The target is the bacterial hydrogenase maturation factor HypA.

Target sequence: MKAHVMHELSVAQEIIGIVQENLPDGNTHCVKAVKLKIGKLTNILPDSLTFCFEALTKDTALDGAQLDIQHIPITLQCNGCRVVSEIEGFIFACPSCGSADIKTIAGDELQVSEIEISD

Starting nanobody (VHH) binder, with residues numbered sequentially along each chain: EVQLLESGGGEVQPGGSLRLSCAASGFTFSNSYMSWYRQAPGKQREWVSVISAFGDTVYAESVKGRFTISRDNAKNTLYLQMSSLRAEDTAVYYCAKDYLLKIPNHYDYWGQGTLVTVKP

A model of the two together, with the target as the first chain:
Amino acid sequence: MKAHVMHELSVAQEIIGIVQENLPDGNTHCVKAVKLKIGKLTNILPDSLTFCFEALTKDTALDGAQLDIQHIPITLQCNGCRVVSEIEGFIFACPSCGSADIKTIAGDELQVSEIEISD
Amino acid sequence: EVQLLESGGGEVQPGGSLRLSCAASGFTFSNSYMSWYRQAPGKQREWVSVISAFGDTVYAESVKGRFTISRDNAKNTLYLQMSSLRAEDTAVYYCAKDYLLKIPNHYDYWGQGTLVTVKP
């Protein structure tokens, strides 16, 4: 399993690289927004990520582009009792029956879902 | 197109050292997460190390303290300095252009690999 490098500055730099790789060839399009899905299990703080992104993009071709972050809660499914639960903390046991035999079904997302460009 | 070419593999005695290189082209190297992976005979490919665009590094527990990942953005080159080599480090080593963030229409890119053999 790939180790997680979770510092918001590093994530912001990767977003910039992804956007640059996906800009149309030969065009001068202006990126308006980058849409992200960020799960709470990643411990990435949306406000910190946005700050880093804005700092890194200032005075570049990406200046003014916004991060549109969907922050996704942690959801578990218990293999014992089959209850699906949304949790706030990092306690990985079924809230209904206390089983540790659980499956994370949401909350670990870390993805670029869309890049919006202007005409 | 993304191209990755590993070099620097060879035979080495236990306790020895090798430095692997990976020449990269076809993308903005300085903005990329770069990784090393390895595959021993008869085993699944395993992650070894990653370096971020900012130089943050993480290592698999099995190589921590013995291997050092680094990059030279001016030369578009990724390195793996391996020291205190052991028999279990024998594998084909692959350079990868890696992504921390998932992108629906992208695939990871891999080099052809370079063989490291640590003699018993």

Every structure and outcome here reflects a computed view of the interface, not a laboratory measurement.

## Trial 1: I103->G

If I103->G is made in the binder's CDR3, binding is predicted to be compromised. Neither the starting design nor the variant can be placed reliably on HypA, so contacts cannot explain the result. The starting design remains the template, meaning the best design so far, on which the next replacement is made.

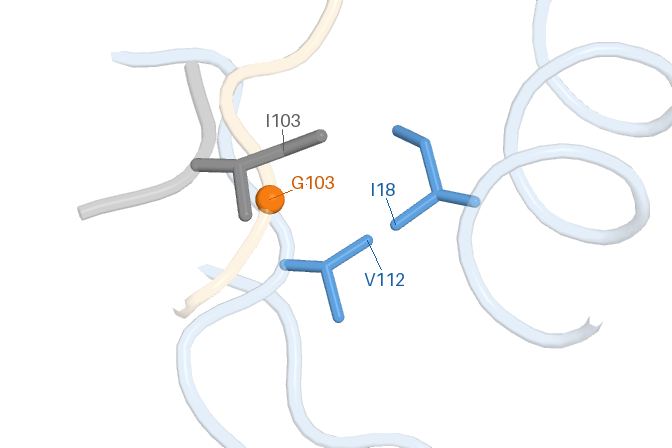
I103->G beside target I18 and V112, with the old side chain in gray, the new one in orange and target residues in blue. In every panel, a dashed line is a polar contact in that particular model; the discussion ignores those that don't recur across predictions.

## Trial 2: F54->G

For predicted binding, F54->G in CDR2 is beneficial. The binder now takes up a defined pose, in which the backbone of G54 hydrogen-bonds to target S10. Removing the bulky ring may let the loop come close enough to make that bond. G54 is carried into the template.

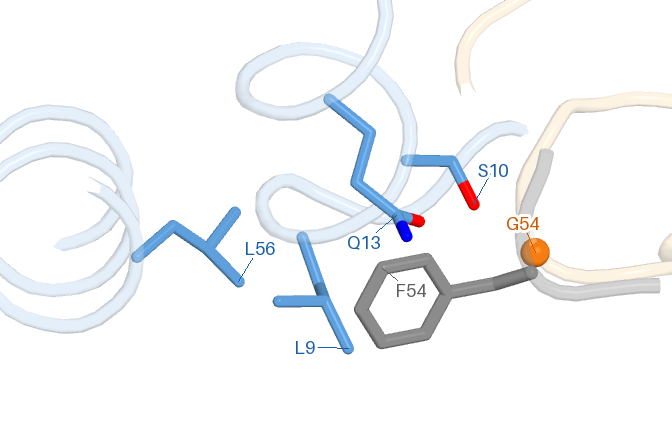
F54->G with target L9, S10, Q13 and L56.

## Trial 3: S52->G/G54->R

For the CDR2 variant S52->G/G54->R, we expect weaker binding than the template's. Beforehand, binder S52 rests against target M6 and binder G54 bonds to target S10; afterward, the pose is uncertain. Arginine may bring back crowding at position 54, or glycine at 52 may loosen the loop, but the effects cannot be separated.

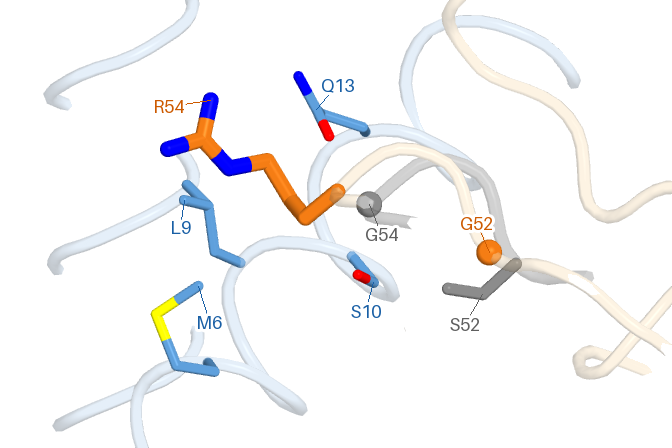
S52->G/G54->R with target M6, L9, S10 and Q13.

## Trial 4: Y33->N

Incorporating Y33->N in CDR1 is predicted to reduce affinity sharply. The tyrosine lies against target M6, whereas the variant has no dependable placement. Aromatic rings pair well with methionine, and a short, polar asparagine probably cannot supply the same surface.

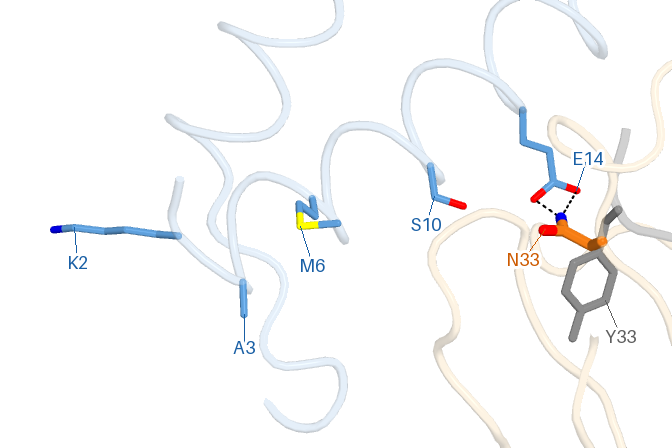
Y33->N with target K2, A3, M6, S10 and E14.

## Trial 5: I103->L

Relative to the template, I103->L is likely detrimental to binding. This CDR3 isoleucine makes a hydrophobic contact with target I18, and with leucine the binding mode becomes unclear. The two side chains are equal in size but branch differently, which suggests that shape matters here as well as hydrophobicity.

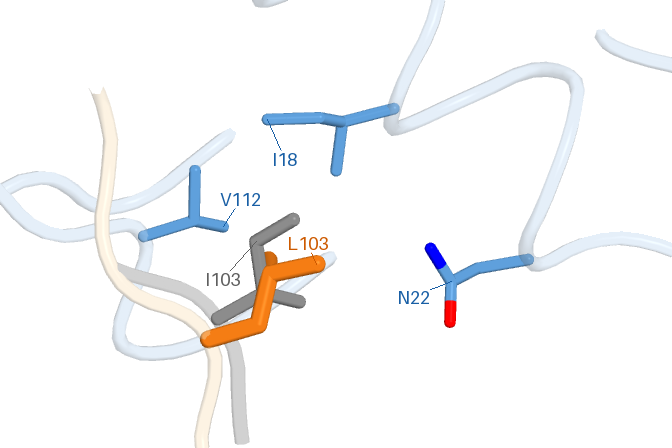
I103->L with target I18, N22 and V112.

## Trial 6: Y33->L/S52->P

With Y33->L/S52->P, the modelled complex seems more loosely bound. Both original residues, one in CDR1 and one in CDR2, touch target M6, and the variant yields no trustworthy pose. Leucine lacks the flat ring, while proline removes a hydroxyl and constrains the backbone. Either could be responsible.

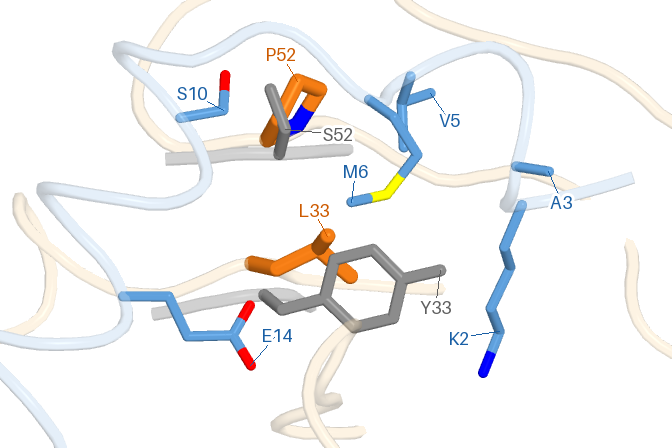
Y33->L/S52->P with target residues including V5, M6, S10 and E14.

## Trial 7: L101->Y

If L101->Y is made in CDR3, we expect binding to be severely compromised. The leucine nestles between E14, I15 and I18 on a target helix and L110, Q111 and V112 on a target strand. The tyrosine variant cannot be positioned with confidence. Its longer, rigid side chain is probably too large for this mostly hydrophobic groove.

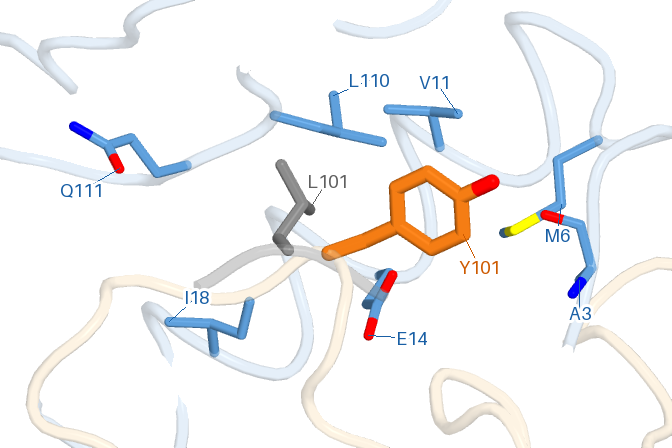
L101->Y laid onto the template's pose, with target residues including V11, E14, I18, L110 and Q111.

## Trial 8: I103->D

For computed binding to HypA, I103->D is very harmful. The template's contact with target I18 gives way to an unresolved pose. Aspartate is costly to strip of water, and a nonpolar neighbor offers its charge nothing in return. That may be why it fares worse than leucine at the same position.

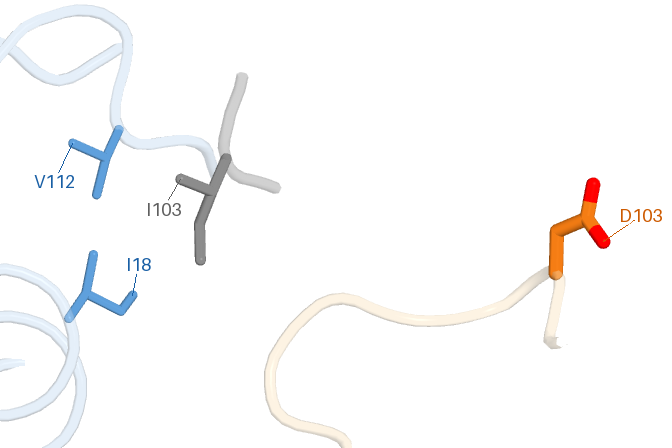
I103->D laid onto the template's pose, with target I18 and V112.

## Trial 9: V58->A/L100->D

For the V58->A/L100->D variant, we expect much weaker binding than the template's. V58 in CDR2 only grazes target M1 and V5. L100 in CDR3 sits against target M6 and L110, and its backbone hydrogen-bonds to target E14.

No reliable arrangement emerges for the variant. A negative charge among nonpolar groups and near a glutamate is the more plausible cause, although neither replacement is tested alone. The template still carries only F54->G.

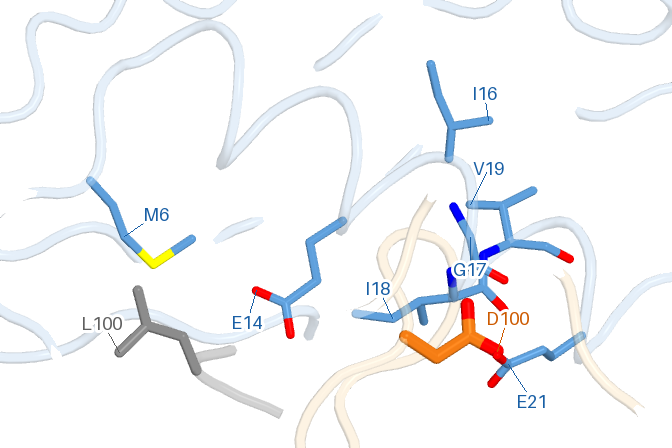
L100->D laid onto the template's pose, with target residues including M6, E14, I18 and E21.

## Trial 10: S30->R/L100->Y

Incorporating S30->R/L100->Y is predicted to boost affinity. In CDR1, R30 merely brushes target Q13, as the serine does. Binder Y100 keeps the leucine's contacts, adds packing against target V11 and hydrogen-bonds to the backbone of target H4 and M6. Binder L101 also gains contact with target V11.

The visible gains cluster around the tyrosine, which combines a nonpolar ring with a polar tip, but a contribution from the arginine cannot be excluded. Both replacements enter the template.

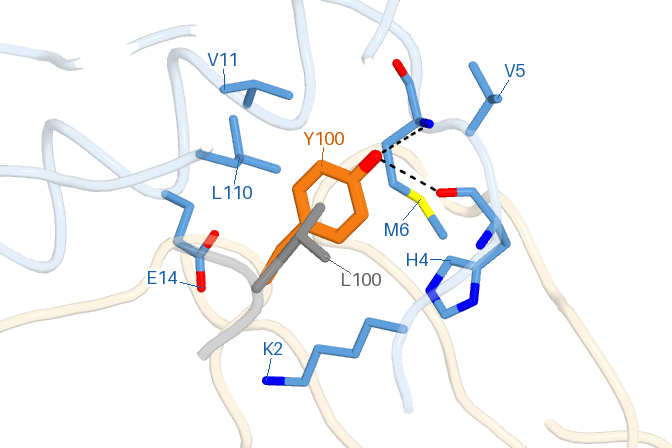
L100->Y with target residues including H4, M6, V11, E14 and L110.

## Trial 11: Y100->Q

Y100->Q is likely to be highly detrimental to binding, relative to the template. The tyrosine's packing against target M6, V11 and L110 and its hydrogen bonds give way to an ill-defined interface. Glutamine can also form hydrogen bonds, so the loss suggests that this position depends on the nonpolar bulk shared by leucine and tyrosine.

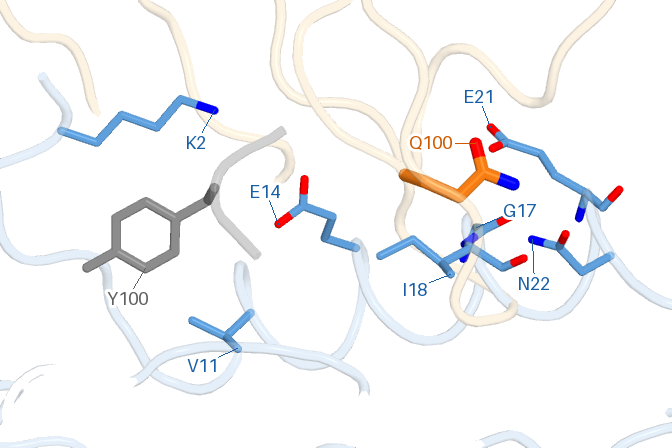
Y100->Q laid onto the template's pose, with target residues including V11, E14, I18 and E21.

## Trial 12: A53->P

With A53->P in CDR2, the modelled complex seems more tightly bound. Alanine touches target Q13, while proline reaches both S10 and Q13 on that helix. Binder Y33 also comes to rest against target E14. The proline ring adds a little packing surface and may hold the loop in a suitable turn next to binder G54. P53 joins the template.

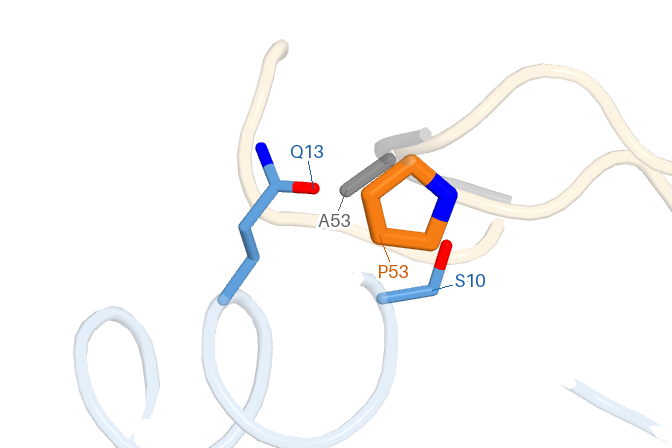
A53->P with target S10 and Q13.

## Trial 13: Y99->R

If Y99->R is made in CDR3, binding is predicted to suffer greatly. The tyrosine covers target I18 and hydrogen-bonds to target E21. Arginine forms a salt bridge with that glutamate but gives up the hydrophobic contact.

New hydrogen bonds also appear, from binder Y33 to the backbone of target V5 and from binder D56 to target H7. The ring's packing seems to matter more than these polar gains, perhaps because water competes for polar groups.

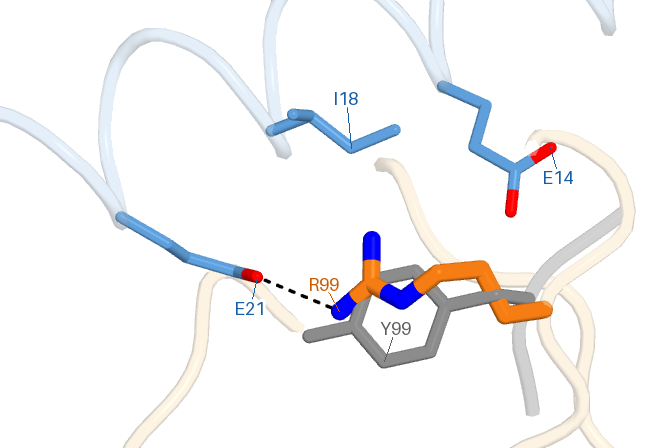
Y99->R with target E14, I18 and E21.

## Trial 14: Y100->L/I103->M

For predicted binding, the CDR3 pair Y100->L/I103->M is beneficial. In the current template, Y100 no longer shows its hydrogen bonds to target H4 and M6. Returning to leucine trades contact with target V11 for target M1, while keeping target M6, L110 and the bond to E14. Binder M103 touches target I18 and V112, just as the isoleucine does.

Elsewhere, binder N31 gains a hydrogen bond to target Q13, binder Y33 bonds to the backbone of target V5, and binder S52 settles against that valine. Binder K102 loses its packing with target Q111. Flexible methionine and smaller leucine may let the binder seat itself better, but neither can be credited alone. Both pass into the template.

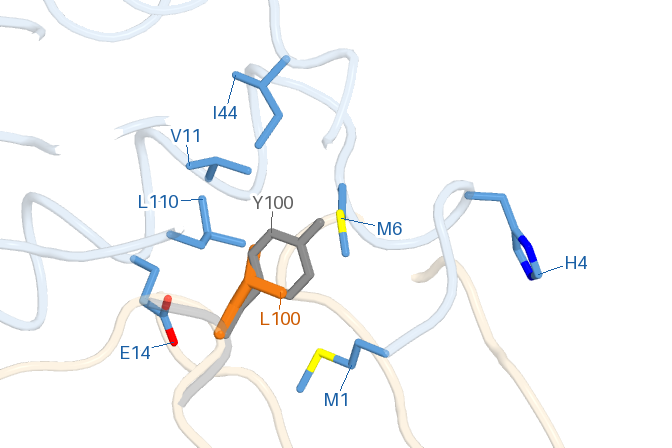
Y100->L with target residues including M1, M6, V11, E14 and L110.

## Trial 15: L100->P

For the L100->P variant, we expect far weaker binding than the template's. The leucine contacts target M1, M6 and L110 and bonds through its backbone to target E14; with proline, the pose is in doubt. Proline has no backbone NH to offer a carboxylate and has a shorter reach, so it probably undermines both kinds of contact.

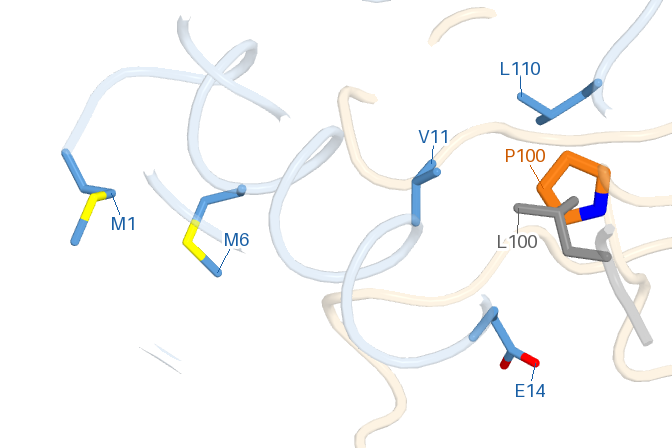
L100->P with target M1, M6, V11, E14 and L110.

## Trial 16: S52->V/L101->V

Incorporating S52->V/L101->V is predicted to reduce affinity substantially. Binder S52 touches target V5 and hydrogen-bonds to target S10. Binder L101 fills the groove lined by target V11, I15, I18, L110, Q111 and V112, with a backbone bond to target E14.

The variant finds no convincing placement. Valine lacks serine's hydroxyl and is shorter than leucine, so it could cost a hydrogen bond at one site, leave a gap at the other, or both.

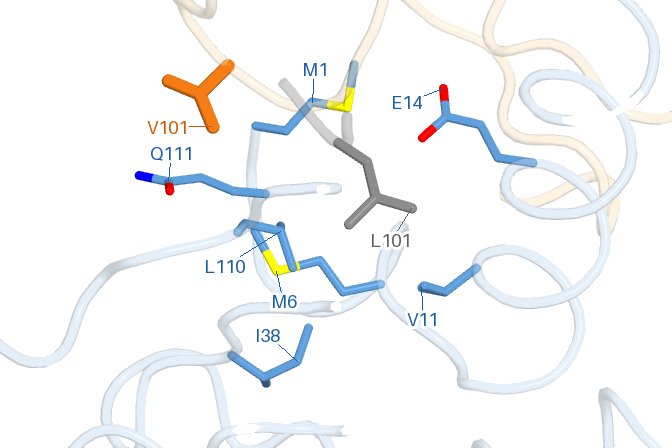
L101->V laid onto the template's pose, with target residues including V11, E14, I38, L110 and Q111.

## Trial 17: P53->Q/D56->N

Relative to the template, P53->Q/D56->N in CDR2 is likely very detrimental to binding. Binder P53 leans on target S10 and Q13, and binder D56 on target V5, but the variant's contacts cannot be read reliably. Losing the proline may relax a useful turn, though removing the aspartate's charge could also contribute.

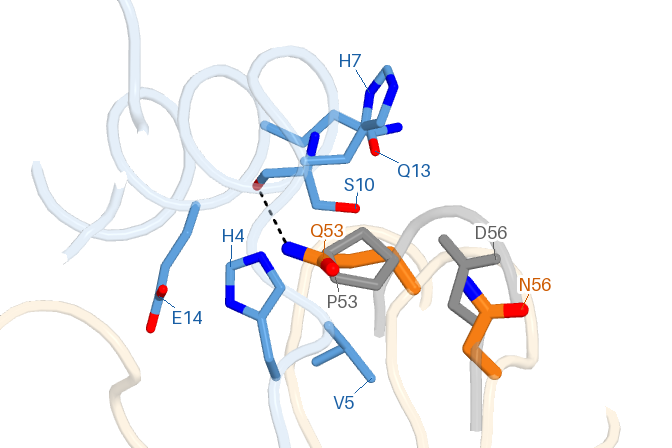
P53->Q/D56->N with target residues including V5, H7, S10 and Q13.

## Trial 18: Y99->H

With Y99->H, the modelled complex seems more loosely bound. Tyrosine lies against target I18 and E21 and hydrogen-bonds to the latter, whereas histidine only skims target E14. Binder L101 also exchanges packing with target V11 for target E14. The smaller, more polar ring apparently cannot span the same surface, and the template stays as it is.

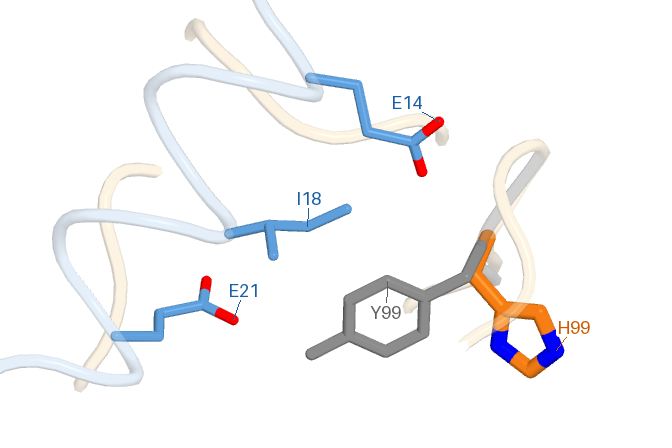
Y99->H with target E14, I18 and E21.

## The best design and what HypA favors

The top-ranked design is the template from trial 14. It differs from the start by S30->R/A53->P/F54->G/I103->M and is predicted to bind far better, with a confidently modelled interface.

Final sequence: EVQLLESGGGEVQPGGSLRLSCAASGFTFRNSYMSWYRQAPGKQREWVSVISPGGDTVYAESVKGRFTISRDNAKNTLYLQMSSLRAEDTAVYYCAKDYLLKMPNHYDYWGQGTLVTVKP

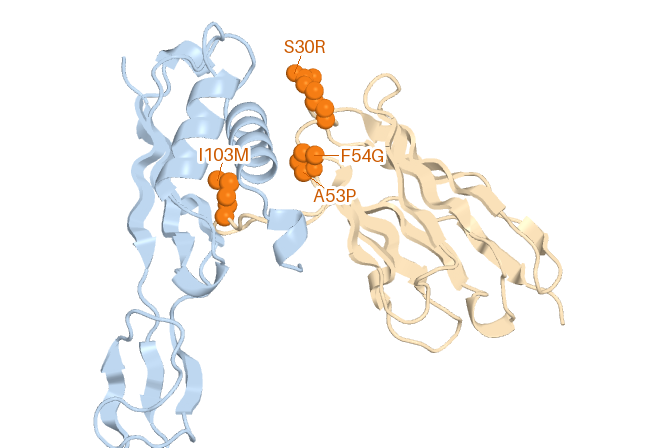
The whole final complex, with HypA in pale blue, the binder in pale orange and the side chains that differ from the start as orange spheres.

The predictions favor a hydrophobic CDR3 fitted between the target's helix and strand. On the binder, that means leucine at 101, leucine or tyrosine at 100, and methionine or isoleucine at 103, with L100 and M103 the best pairing tried. Tyrosine at 99 serves both target I18 and E21. Polar contacts secure this core: the backbones of binder L100 and L101 bond to target E14, binder K102 pairs backbone to backbone with target L110 and V112, and binder K97 forms a salt bridge with target E21.

In CDR2, the predictions favor a compact turn of S52, P53 and G54 against target S10, although S52 is only ever replaced alongside another residue. In CDR1 they favor tyrosine at 33, against target V5 and E14. Binder T28, R30 and N31 add hydrogen bonds to target Q20 or Q13, but their individual worth is untested.

The predictions argue against bulk at binder position 54, a small polar residue at 33, polar side chains or proline at 100, a large ring at 101, and glycine, aspartate or even leucine at 103. They also disfavor giving up the tyrosine's packing at 99, even in exchange for a salt bridge.